# A minibinder against a CHRD domain, mutation by mutation

A proline set into a strand marks this site on the CHRD domain-containing protein from Cytophagales. Proline is uncommon in strands, and it offers a partner a rigid hydrocarbon ring with no backbone NH to donate a hydrogen bond.

Target sequence: MLGFSSCNDDDDGNLPDPADEIVMLDDATLSGSQEVPSNSSEATGTFKGQYNKDTKRLSYTITFEGITPTAMHFHKGAPGMAGPIVIPINPGSNPYSGSNPFNTPLSGSTSALTTEQEADLLAGNWFLNIHSAEFPDGEIRAQITQ

Starting minibinder, 76 residues: QYYYAYASLEQLSPEEREVYEALRRGVPDEAIDRLIERFGYARLERILNALAQSVEDPEGARRVERYYELVWERRQ

In silico complex, binder last:
Amino acid sequence: MLGFSSCNDDDDGNLPDPADEIVMLDDATLSGSQEVPSNSSEATGTFKGQYNKDTKRLSYTITFEGITPTAMHFHKGAPGMAGPIVIPINPGSNPYSGSNPFNTPLSGSTSALTTEQEADLLAGNWFLNIHSAEFPDGEIRAQITQ
Amino acid sequence: QYYYAYASLEQLSPEEREVYEALRRGVPDEAIDRLIERFGYARLERILNALAQSVEDPEGARRVERYYELVWERRQ
């Protein structure tokens, strides 16, 4: 409770609620035209996310249609550039052996980002992509921006 | 297909699990070169994805970030 006295005791760790400064990220639409190399896939997806600057965690909801995902990643890279994986996206709470089907909608959050990861994310230098058997290097992509 | 794109810790072979534990504790950059030579990019990436899933601490996150960057650089 924020209203308790500040002079009480040792365990008063008068720590504020950690959920404080939130950066709302742009809603994004994933498409094959945004991939590197660009492709003509008719698959589509959406990204919604918010970044908590106090916990250093990115929370997101991803949708997709017309694709059977084999992986999803956040990558480091400017628009039009390929780049390394930063964070693999878990398929959700589906622990099936030999199969990792991605749910849609898929909601999740990252672990706490490093300083460099945060800087890249907030600078618009992350992208999200979805891989498939047909497009092992990525079928649909969107940049993550503010 | 799904086999290489994503792997949980329980899907790693005993050999892959030993590598996972070494990476978790920390290895020098040149060890990544030897792991690429031994396993190839796809298997090593699978191990790294499993590690990235389990990381809870800032130093571990920094190691995984560095490993992905090294693998990317070598693959170019």
């Amino acid at each position: 409770m924020l209203g308790f006295s500040s002079c009480n005791d040792d365990d008063d760790g008068n720590l504020p609620d950690p959920a404080d400064e939130i950066v709302m990220l742009d809603d994004a639409t994933l498409s094959g035209s945004q991939e590197v190399p660009s492709n003509s896939s008719e698959a589509t997806g959406t990204f919604k996310g918010q970044y908590n600057k106090d916990t250093k965690r990115l929370s997101y909801t991803i949708t997709f249609e017309g694709i059977t995902p084999t992986a999803m990643h956040f990558h480091k890279g400017a628009p039009g550039m390929a780049g390394p994986i930063v964070i693999p996206i878990n398929p959700g709470s589906n622990p099936y052996s030999g199969s990792n089907p991605f749910n849609t909608p898929l909601s999740g959050s990252t672990s706490a980002l490093t300083t460099e990861q945060e800087a890249d994310l907030l600078a618009g230098n992350w992208f999200l992509n979805i891989h498939s058997a047909e497009f092992p290097d990525g079928e649909i992509r969107a940049q993550i921006t503010q | 297909q799904y086999y290489y794109a994503y792997a949980s810790l329980e899907q790693l072979s005993p050999e892959e699990r030993e590598v996972y534990e070494a990476l978790r504790r920390g290895v020098p950059d040149e060890a990544i070169d030897r792991l690429i030579e031994r396993f190839g990019y796809a298997r090593l990436e699978r191990i790294l994805n499993a590690l990235a899933q389990s990381v809870e601490d800032p130093e571990g996150a920094r190691r995984v970030e560095r490993y992905y960057e090294l693998v990317w650089e070598r693959r170019q």

Nothing here has been measured: the structures and all effects on binding are a model's predictions.

The proline is target P88, and at the start it is covered by binder N49 and A52 from helix 3 and Y68 from helix 4. Binder W72 rests on the target loop from A82 to P84, binder Y6 meets target P91, and binder E65 hydrogen-bonds to target T114. Each design is made from the best one so far, the incumbent, and is compared with it. All mutations are in the binder.

## Design 1: A61->F

A61->F is predicted to weaken binding severely, and the starting design remains the incumbent. The alanine, in helix 4, only grazes target A112 and T114. With phenylalanine there, the binder can no longer be placed reliably on the target. The likely reading is that the helix passes too close to this target loop to leave room for a ring.

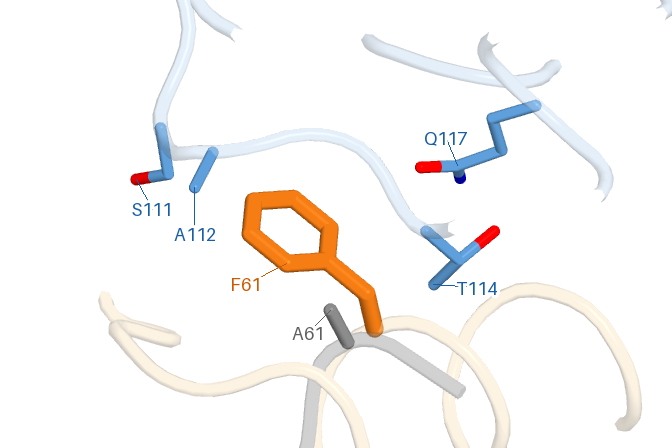
A61->F beside target S111, A112, T114 and Q117, with the old side chain gray, the new one orange and target residues blue. In every panel, a dashed line is a polar contact in that particular model; the text goes by what most predictions agree on, which may be fewer bonds.

## Design 2: Q11->E

Q11->E is predicted to be harmless, but it brings no gain and is not kept. The glutamine sits in a binder loop with no lasting hold on the target, and the glutamate merely brushes target Y96. A side chain this peripheral probably stays solvated, so adding a charge matters little.

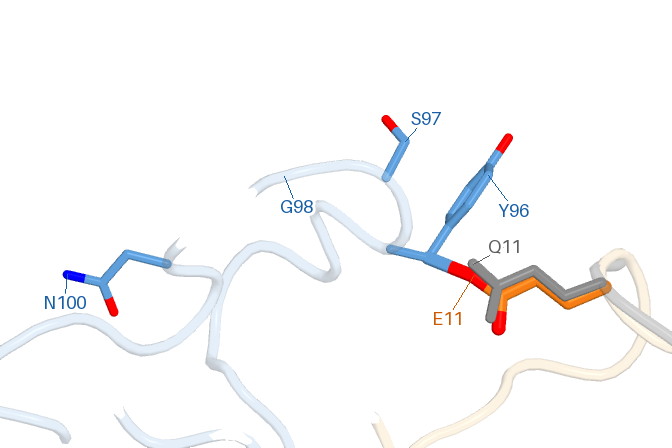
Q11->E with target Y96, S97, G98 and N100.

## Design 3: E65->Y

The calculation disfavors E65->Y, so the incumbent stands. This helix 4 glutamate hydrogen-bonds to target T114 and leans on Q117, though it also lies near the like charge of target E116. Tyrosine removes that repulsion and finds target V86, but gives up the glutamate's partners. In this setting the new nonpolar contact apparently does not pay for the lost polar ones.

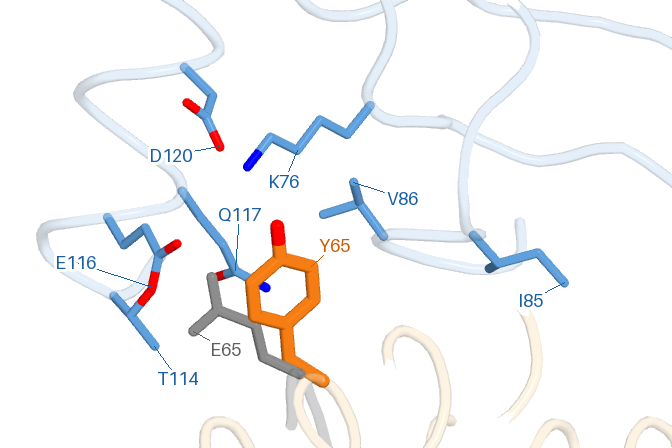
E65->Y among target I85, V86, T114, E116 and Q117.

## Design 4: N49->T

N49->T is predicted to be helpful and gives a new incumbent. Both side chains sit against target P88 from helix 3, while nearby binder E45 loses its contact with target I85. Threonine replaces a polar amide with a compact group carrying a methyl, which plausibly makes a better neighbor for the proline ring. That is an inference, since the residue gains no new partner.

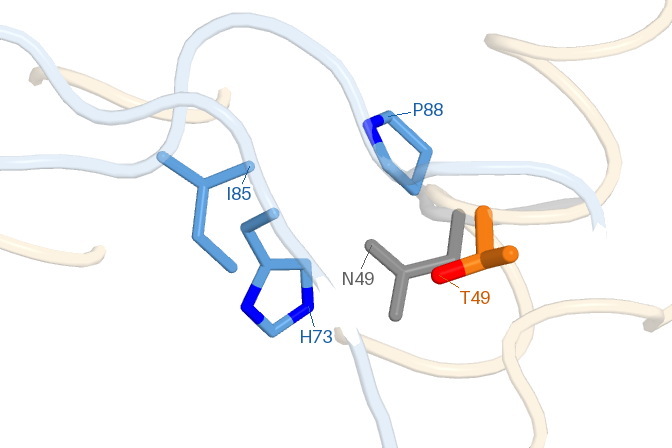
N49->T next to target H73, I85 and P88.

## Design 5: Y68->S

Y68->S is strongly disfavored by the calculation and is dropped. In the incumbent, the tyrosine reaches from helix 4 across target I85 and P88. With serine, no dependable complex emerges. Serine keeps a hydroxyl but has almost no nonpolar surface, which suggests that the ring is what this hydrophobic stretch of the target needs.

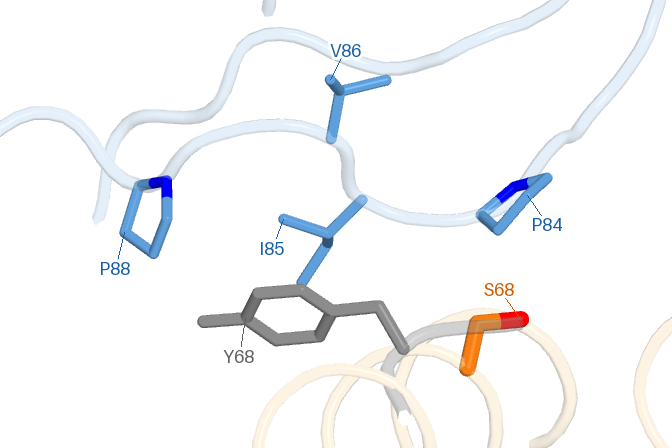
Y68->S facing target P84, I85, V86 and P88.

## Design 6: Y2->M, T49->F and Y68->K

Together, Y2->M, T49->F and Y68->K are predicted to be very harmful, and none is kept. Binder Y2 has no stable target contact in the incumbent, whereas T49 and Y68 share target P88, with Y68 also covering target I85. The variant's position on the target is unresolved. Trading the ring at 68 for a charge could be enough, given design 5, but the three effects cannot be separated.

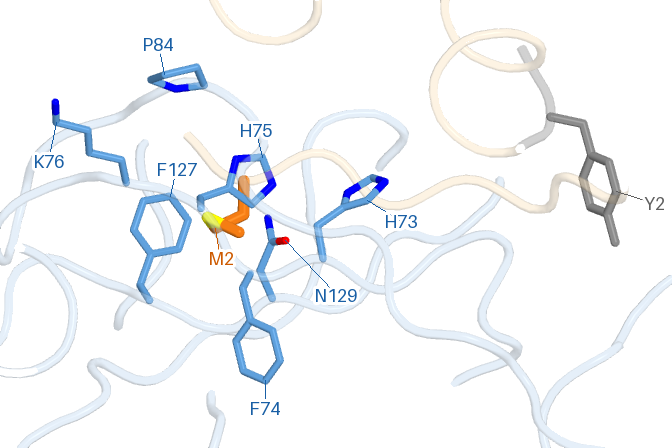
Y2->M, with the variant laid onto the earlier design's pose, shown with target H73, F74, H75, F127 and N129.

## Design 7: P58->E

The calculation favors P58->E, which joins T49 in the incumbent. Near the start of helix 4, the proline only skims target T114, while the longer glutamate settles against it. The added reach may explain the gain. Glutamate also generally suits the first turn of a helix, where its charge complements the free backbone NH groups.

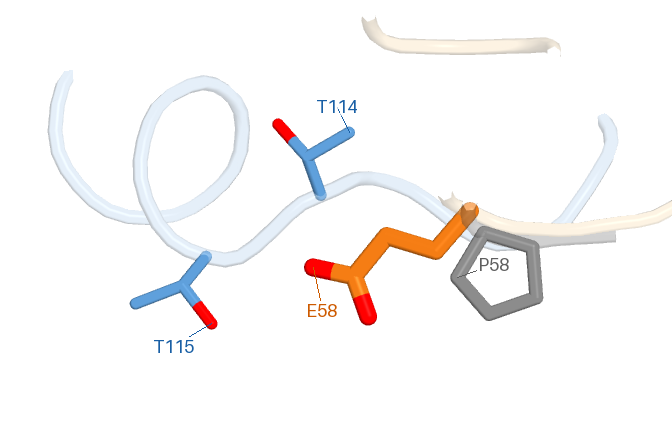
P58->E alongside target T114 and T115.

## Design 8: Y4->W, E58->N and W72->Q

Combining Y4->W, E58->N and W72->Q is predicted to weaken binding greatly, so the incumbent is unchanged. All three original residues touch the target: Y4 at target P101, E58 at target T114, and W72 along target A82, G83 and P84. The variant has no trustworthy docked arrangement. A flat indole suits the open backbone around a glycine, making its loss a reasonable suspect, though this design does not isolate it.

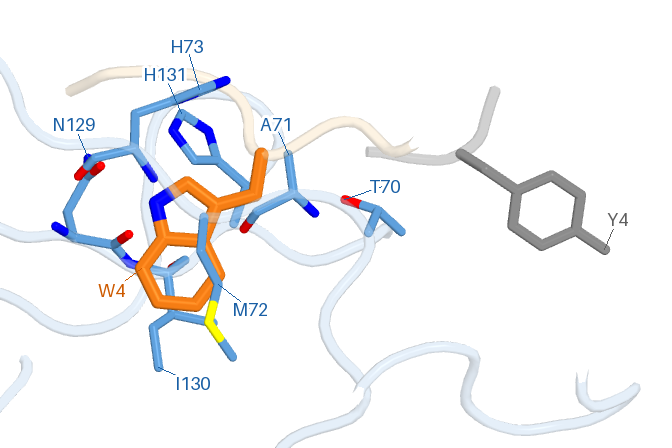
Y4->W, with the variant superposed on the earlier design's pose, near target T70, A71, M72, H73 and H131.

## Design 9: Y6->D, Q11->R and A61->Y

The set Y6->D, Q11->R and A61->Y is heavily disfavored by the calculation and is discarded. Beforehand, binder Y6 lies on target P91, Q11 is essentially free, and A61 lightly touches target T114. Afterwards the model cannot settle on a complex. A ring at 61 recalls design 1, and aspartate is an unpromising partner for a proline, so either change could contribute.

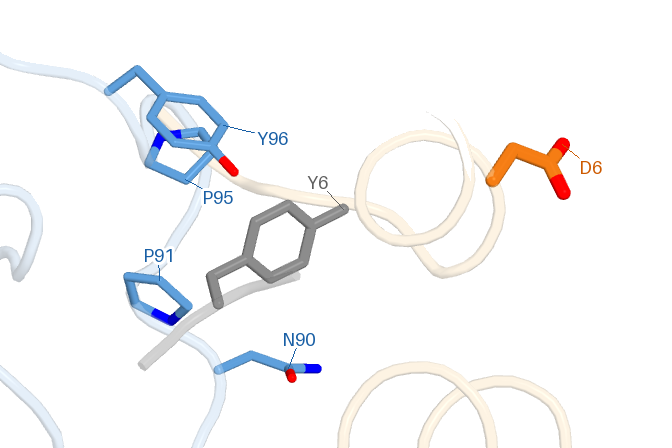
Y6->D, with the variant overlaid on the earlier design's pose, beside target N90, P91, P95 and Y96.

## Design 10: E65->Y

On the present incumbent, E65->Y is predicted to be neutral, and it is not adopted. The glutamate's surroundings have changed since design 3: it no longer hydrogen-bonds to target T114, and it lies near the negative charges of target E116 and D120. The tyrosine now spreads over target P84, I85 and V86. With less to lose and more surface to cover, the same mutation seems to break even.

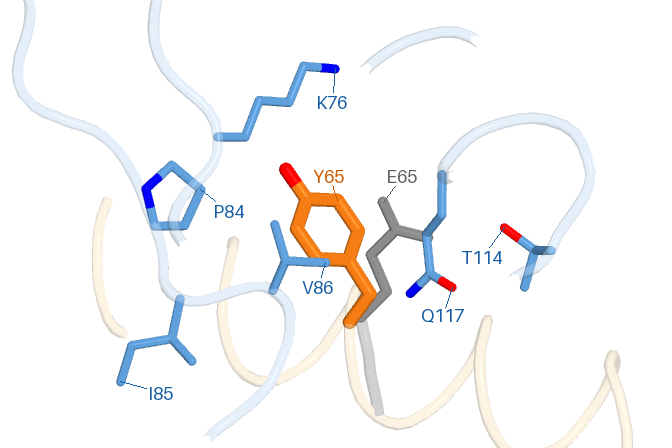
E65->Y with target P84, I85, V86, T114 and Q117.

## Design 11: Y3->M

Y3->M is predicted to be harmful, and the tyrosine stays. Either side chain, in the binder's N-terminal loop, makes only glancing contact with target T70, yet the binder shifts on the target after the mutation. The local contacts do not explain the loss.

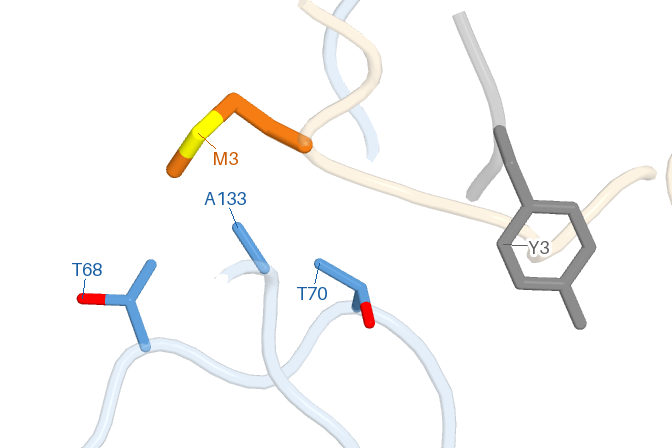
Y3->M, with the old binder laid onto the new pose, near target T68, T70 and A133.

## Design 12: Y6->M

Y6->M is predicted to weaken binding and is not retained. The tyrosine rests on target P91, whereas methionine finds no stable partner. The binder also moves: its Y4 leaves target P101, its A5 loses a backbone-to-backbone hydrogen bond with target T70, and its E58 comes off target T114. Aromatic rings stack well on proline, and this pairing may help hold the whole N-terminal loop in register.

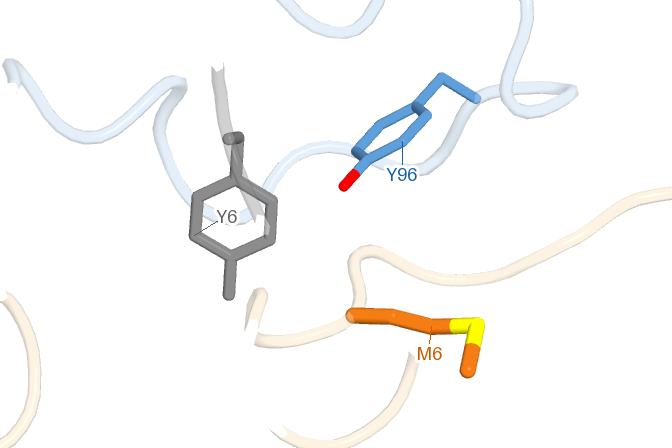
Y6->M and target Y96, with the old binder superposed on the new pose.

## Design 13: S8->G, Q53->L and E65->Y

S8->G, Q53->L and E65->Y together are predicted to strengthen binding, and all three pass into the incumbent. Loop position 8 has no lasting target contact before or after. In helix 3, leucine gives up the glutamine's hydrogen bond to target N90 but stays against that residue and also reaches target P88. Tyrosine at 65 removes a negative charge near target E116 and D120 and covers target P84, I85 and V86.

Broader nonpolar coverage of the strand and its adjoining loop is a plausible cause. Since E65->Y alone is neutral on the same incumbent, the gain appears to need at least one of the other mutations, but which one is unknown.

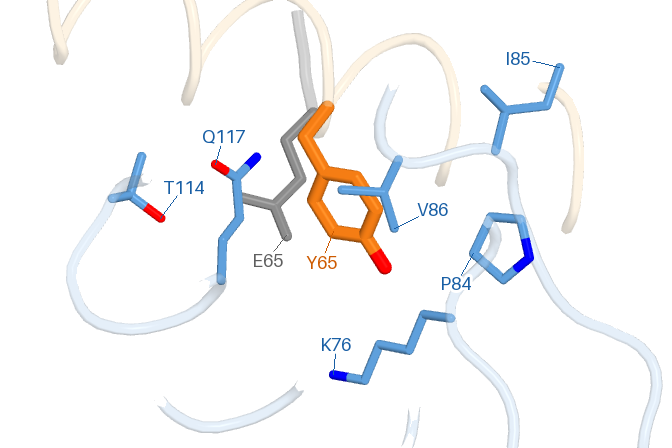
E65->Y shown against target K76, P84, I85 and V86.

## Design 14: E58->N

The calculation strongly disfavors E58->N, and glutamate is retained. Where E58 sits firmly against target T114, the shorter, uncharged asparagine only brushes target A112 and T114. As in design 7, reach or charge at the start of the helix seems to matter, although the penalty is larger than this modest change in contact would suggest.

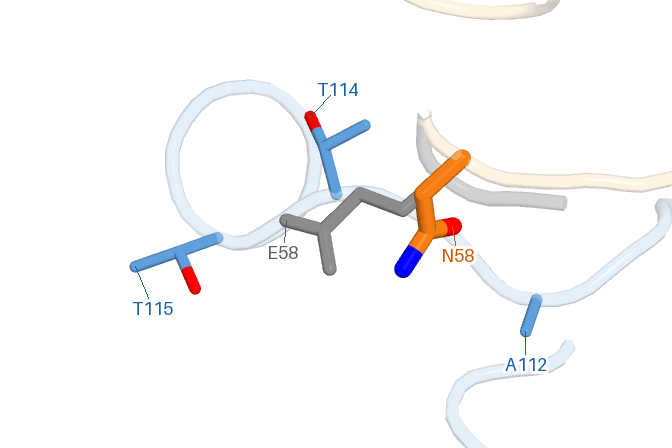
E58->N beside target A112, T114 and T115.

## Design 15: E69->A

E69->A is predicted to be harmful and is left behind. This helix 4 glutamate hardly reaches target P84, and alanine makes no consistent contact. The larger change is one turn away, where binder Y65 leaves target P84, I85 and V86 to lie against target E116 and hydrogen-bond with it. E69 may therefore act indirectly, by favoring the placement of Y65 on the nonpolar patch.

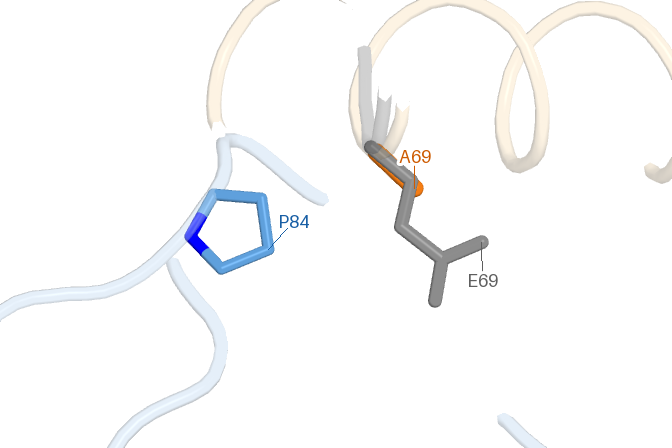
E69->A with target P84.

## Design 16: Y4->Q, Y6->I and Y68->V

With Y4->Q, Y6->I and Y68->V, predicted binding weakens sharply, and the incumbent holds. Binder Y4 by now only skims target T70, but Y6 covers target P91 and Y68 spans target I85 and P88. Without these rings, the binder's placement becomes uncertain. Branched aliphatic side chains may lack the reach and flat face that the prolines call for, though no single mutation can be blamed.

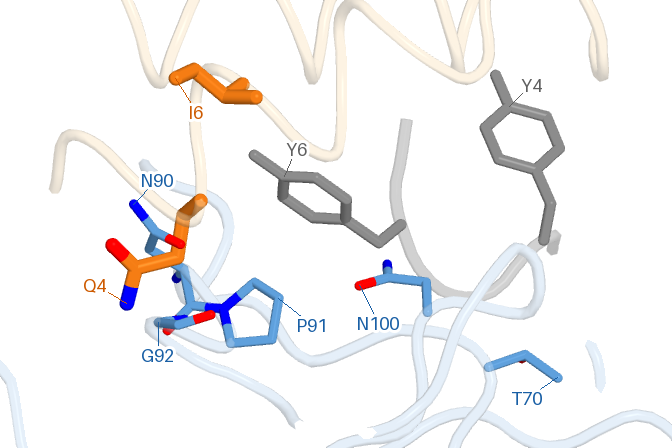
Y4->Q and Y6->I, with the variant laid onto the earlier design's pose, among target T70, N90, P91, G92 and N100.

## Design 17: R62->H

R62->H is predicted to be very harmful, so arginine stays. In helix 4, the arginine just grazes target T114, and histidine makes fuller contact with it. However, the binder shifts and its E58 loses T114. Binder Y65 also leaves target P84 and I85 for target E116 and Q117, hydrogen-bonding to E116. The local gain seems to come at the cost of more useful contacts, with Y65 moving much as it does in design 15.

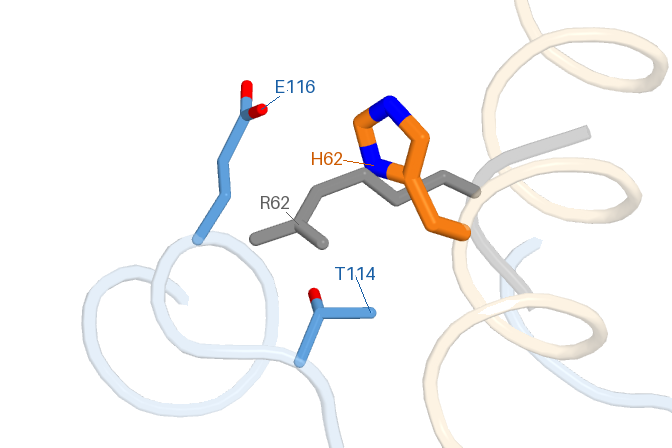
R62->H near target T114 and E116.

## Design 18: E58->Q, Y68->A and E69->Q

The combination of E58->Q, Y68->A and E69->Q is strongly disfavored by the calculation and is not carried forward. In the incumbent, these helix 4 residues meet target T114, target I85 and P88, and, faintly, target P84, respectively. The variant yields no reliable binding mode. Removing the ring at 68 is an obvious candidate, but positions 58 and 69 are each sensitive to mutation too.

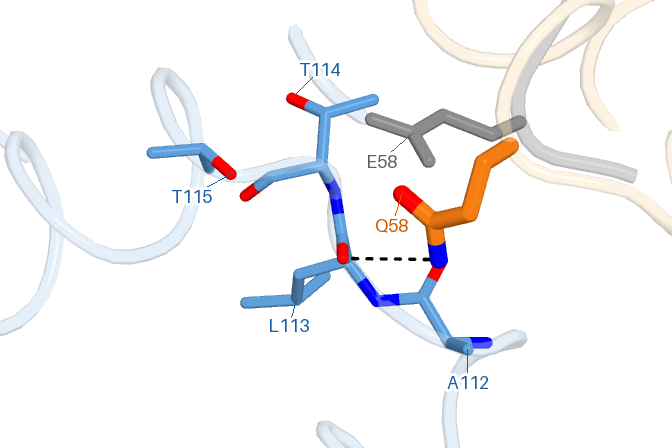
E58->Q with target A112, L113, T114 and T115.

## Design 19: Y68->F

Y68->F is predicted to weaken binding, and tyrosine is kept. Phenylalanine still covers target I85 and P88, and the penalty is milder than with serine, consistent with the ring doing much of the work. The hydroxyl appears to add something, but the contacts show no hydrogen bond to the target that would account for it.

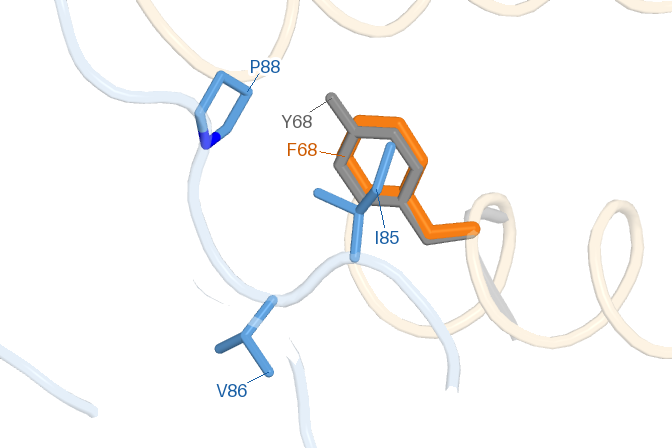
Y68->F against target I85, V86 and P88.

## The best design

Design 13 is the best overall. It carries S8->G, N49->T, Q53->L, P58->E and E65->Y. The calculation favors it over the starting binder by a wide margin, and its interface is modelled with confidence.

Final sequence: QYYYAYAGLEQLSPEEREVYEALRRGVPDEAIDRLIERFGYARLERILTALALSVEDEEGARRVYRYYELVWERRQ

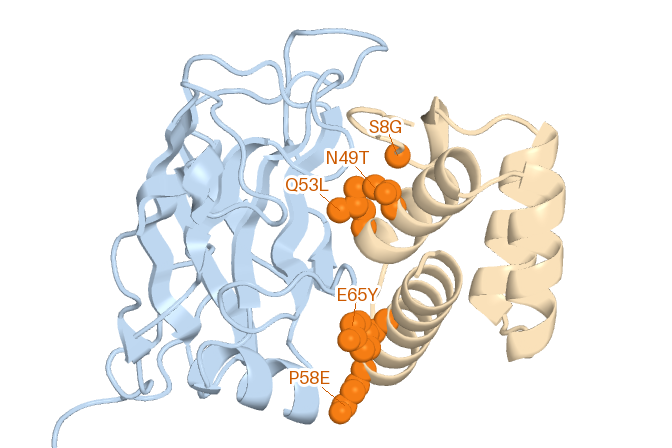
The whole final complex, with the target pale blue, the binder pale orange and the side chains that differ from the start as orange spheres.

## What this target wants from a binder

The predictions favor a largely nonpolar cover over the target from A82 to P91, centered on P88. Binder T49, A52 and L53 bring small or aliphatic side chains to that proline, while Y68 bridges it and target I85. Position 68 does best with tyrosine, less well with phenylalanine, and very poorly in every design that lacks a ring there.

Aromatic residues also carry the flanks. Binder Y6 lies on target P91, where methionine is no substitute. Binder W72 covers target A82 to P84, though, like A52, it is never tested alone. Binder Y65 belongs on target P84, I85 and V86, but its value depends on context, and it is favored only in company with G8 and L53. Near target T114, the predictions prefer glutamate at binder position 58 and a small residue at 61.

They argue against removing the rings at binder positions 6 and 68, adding a ring at 61, or shortening 58 to asparagine. They also warn against treating light contacts as free to change: mutations at binder Y3, R62 and E69 each weaken predicted binding while shifting the binder or drawing Y65 toward target E116. A new contact is worth having only if the interface as a whole gains by it.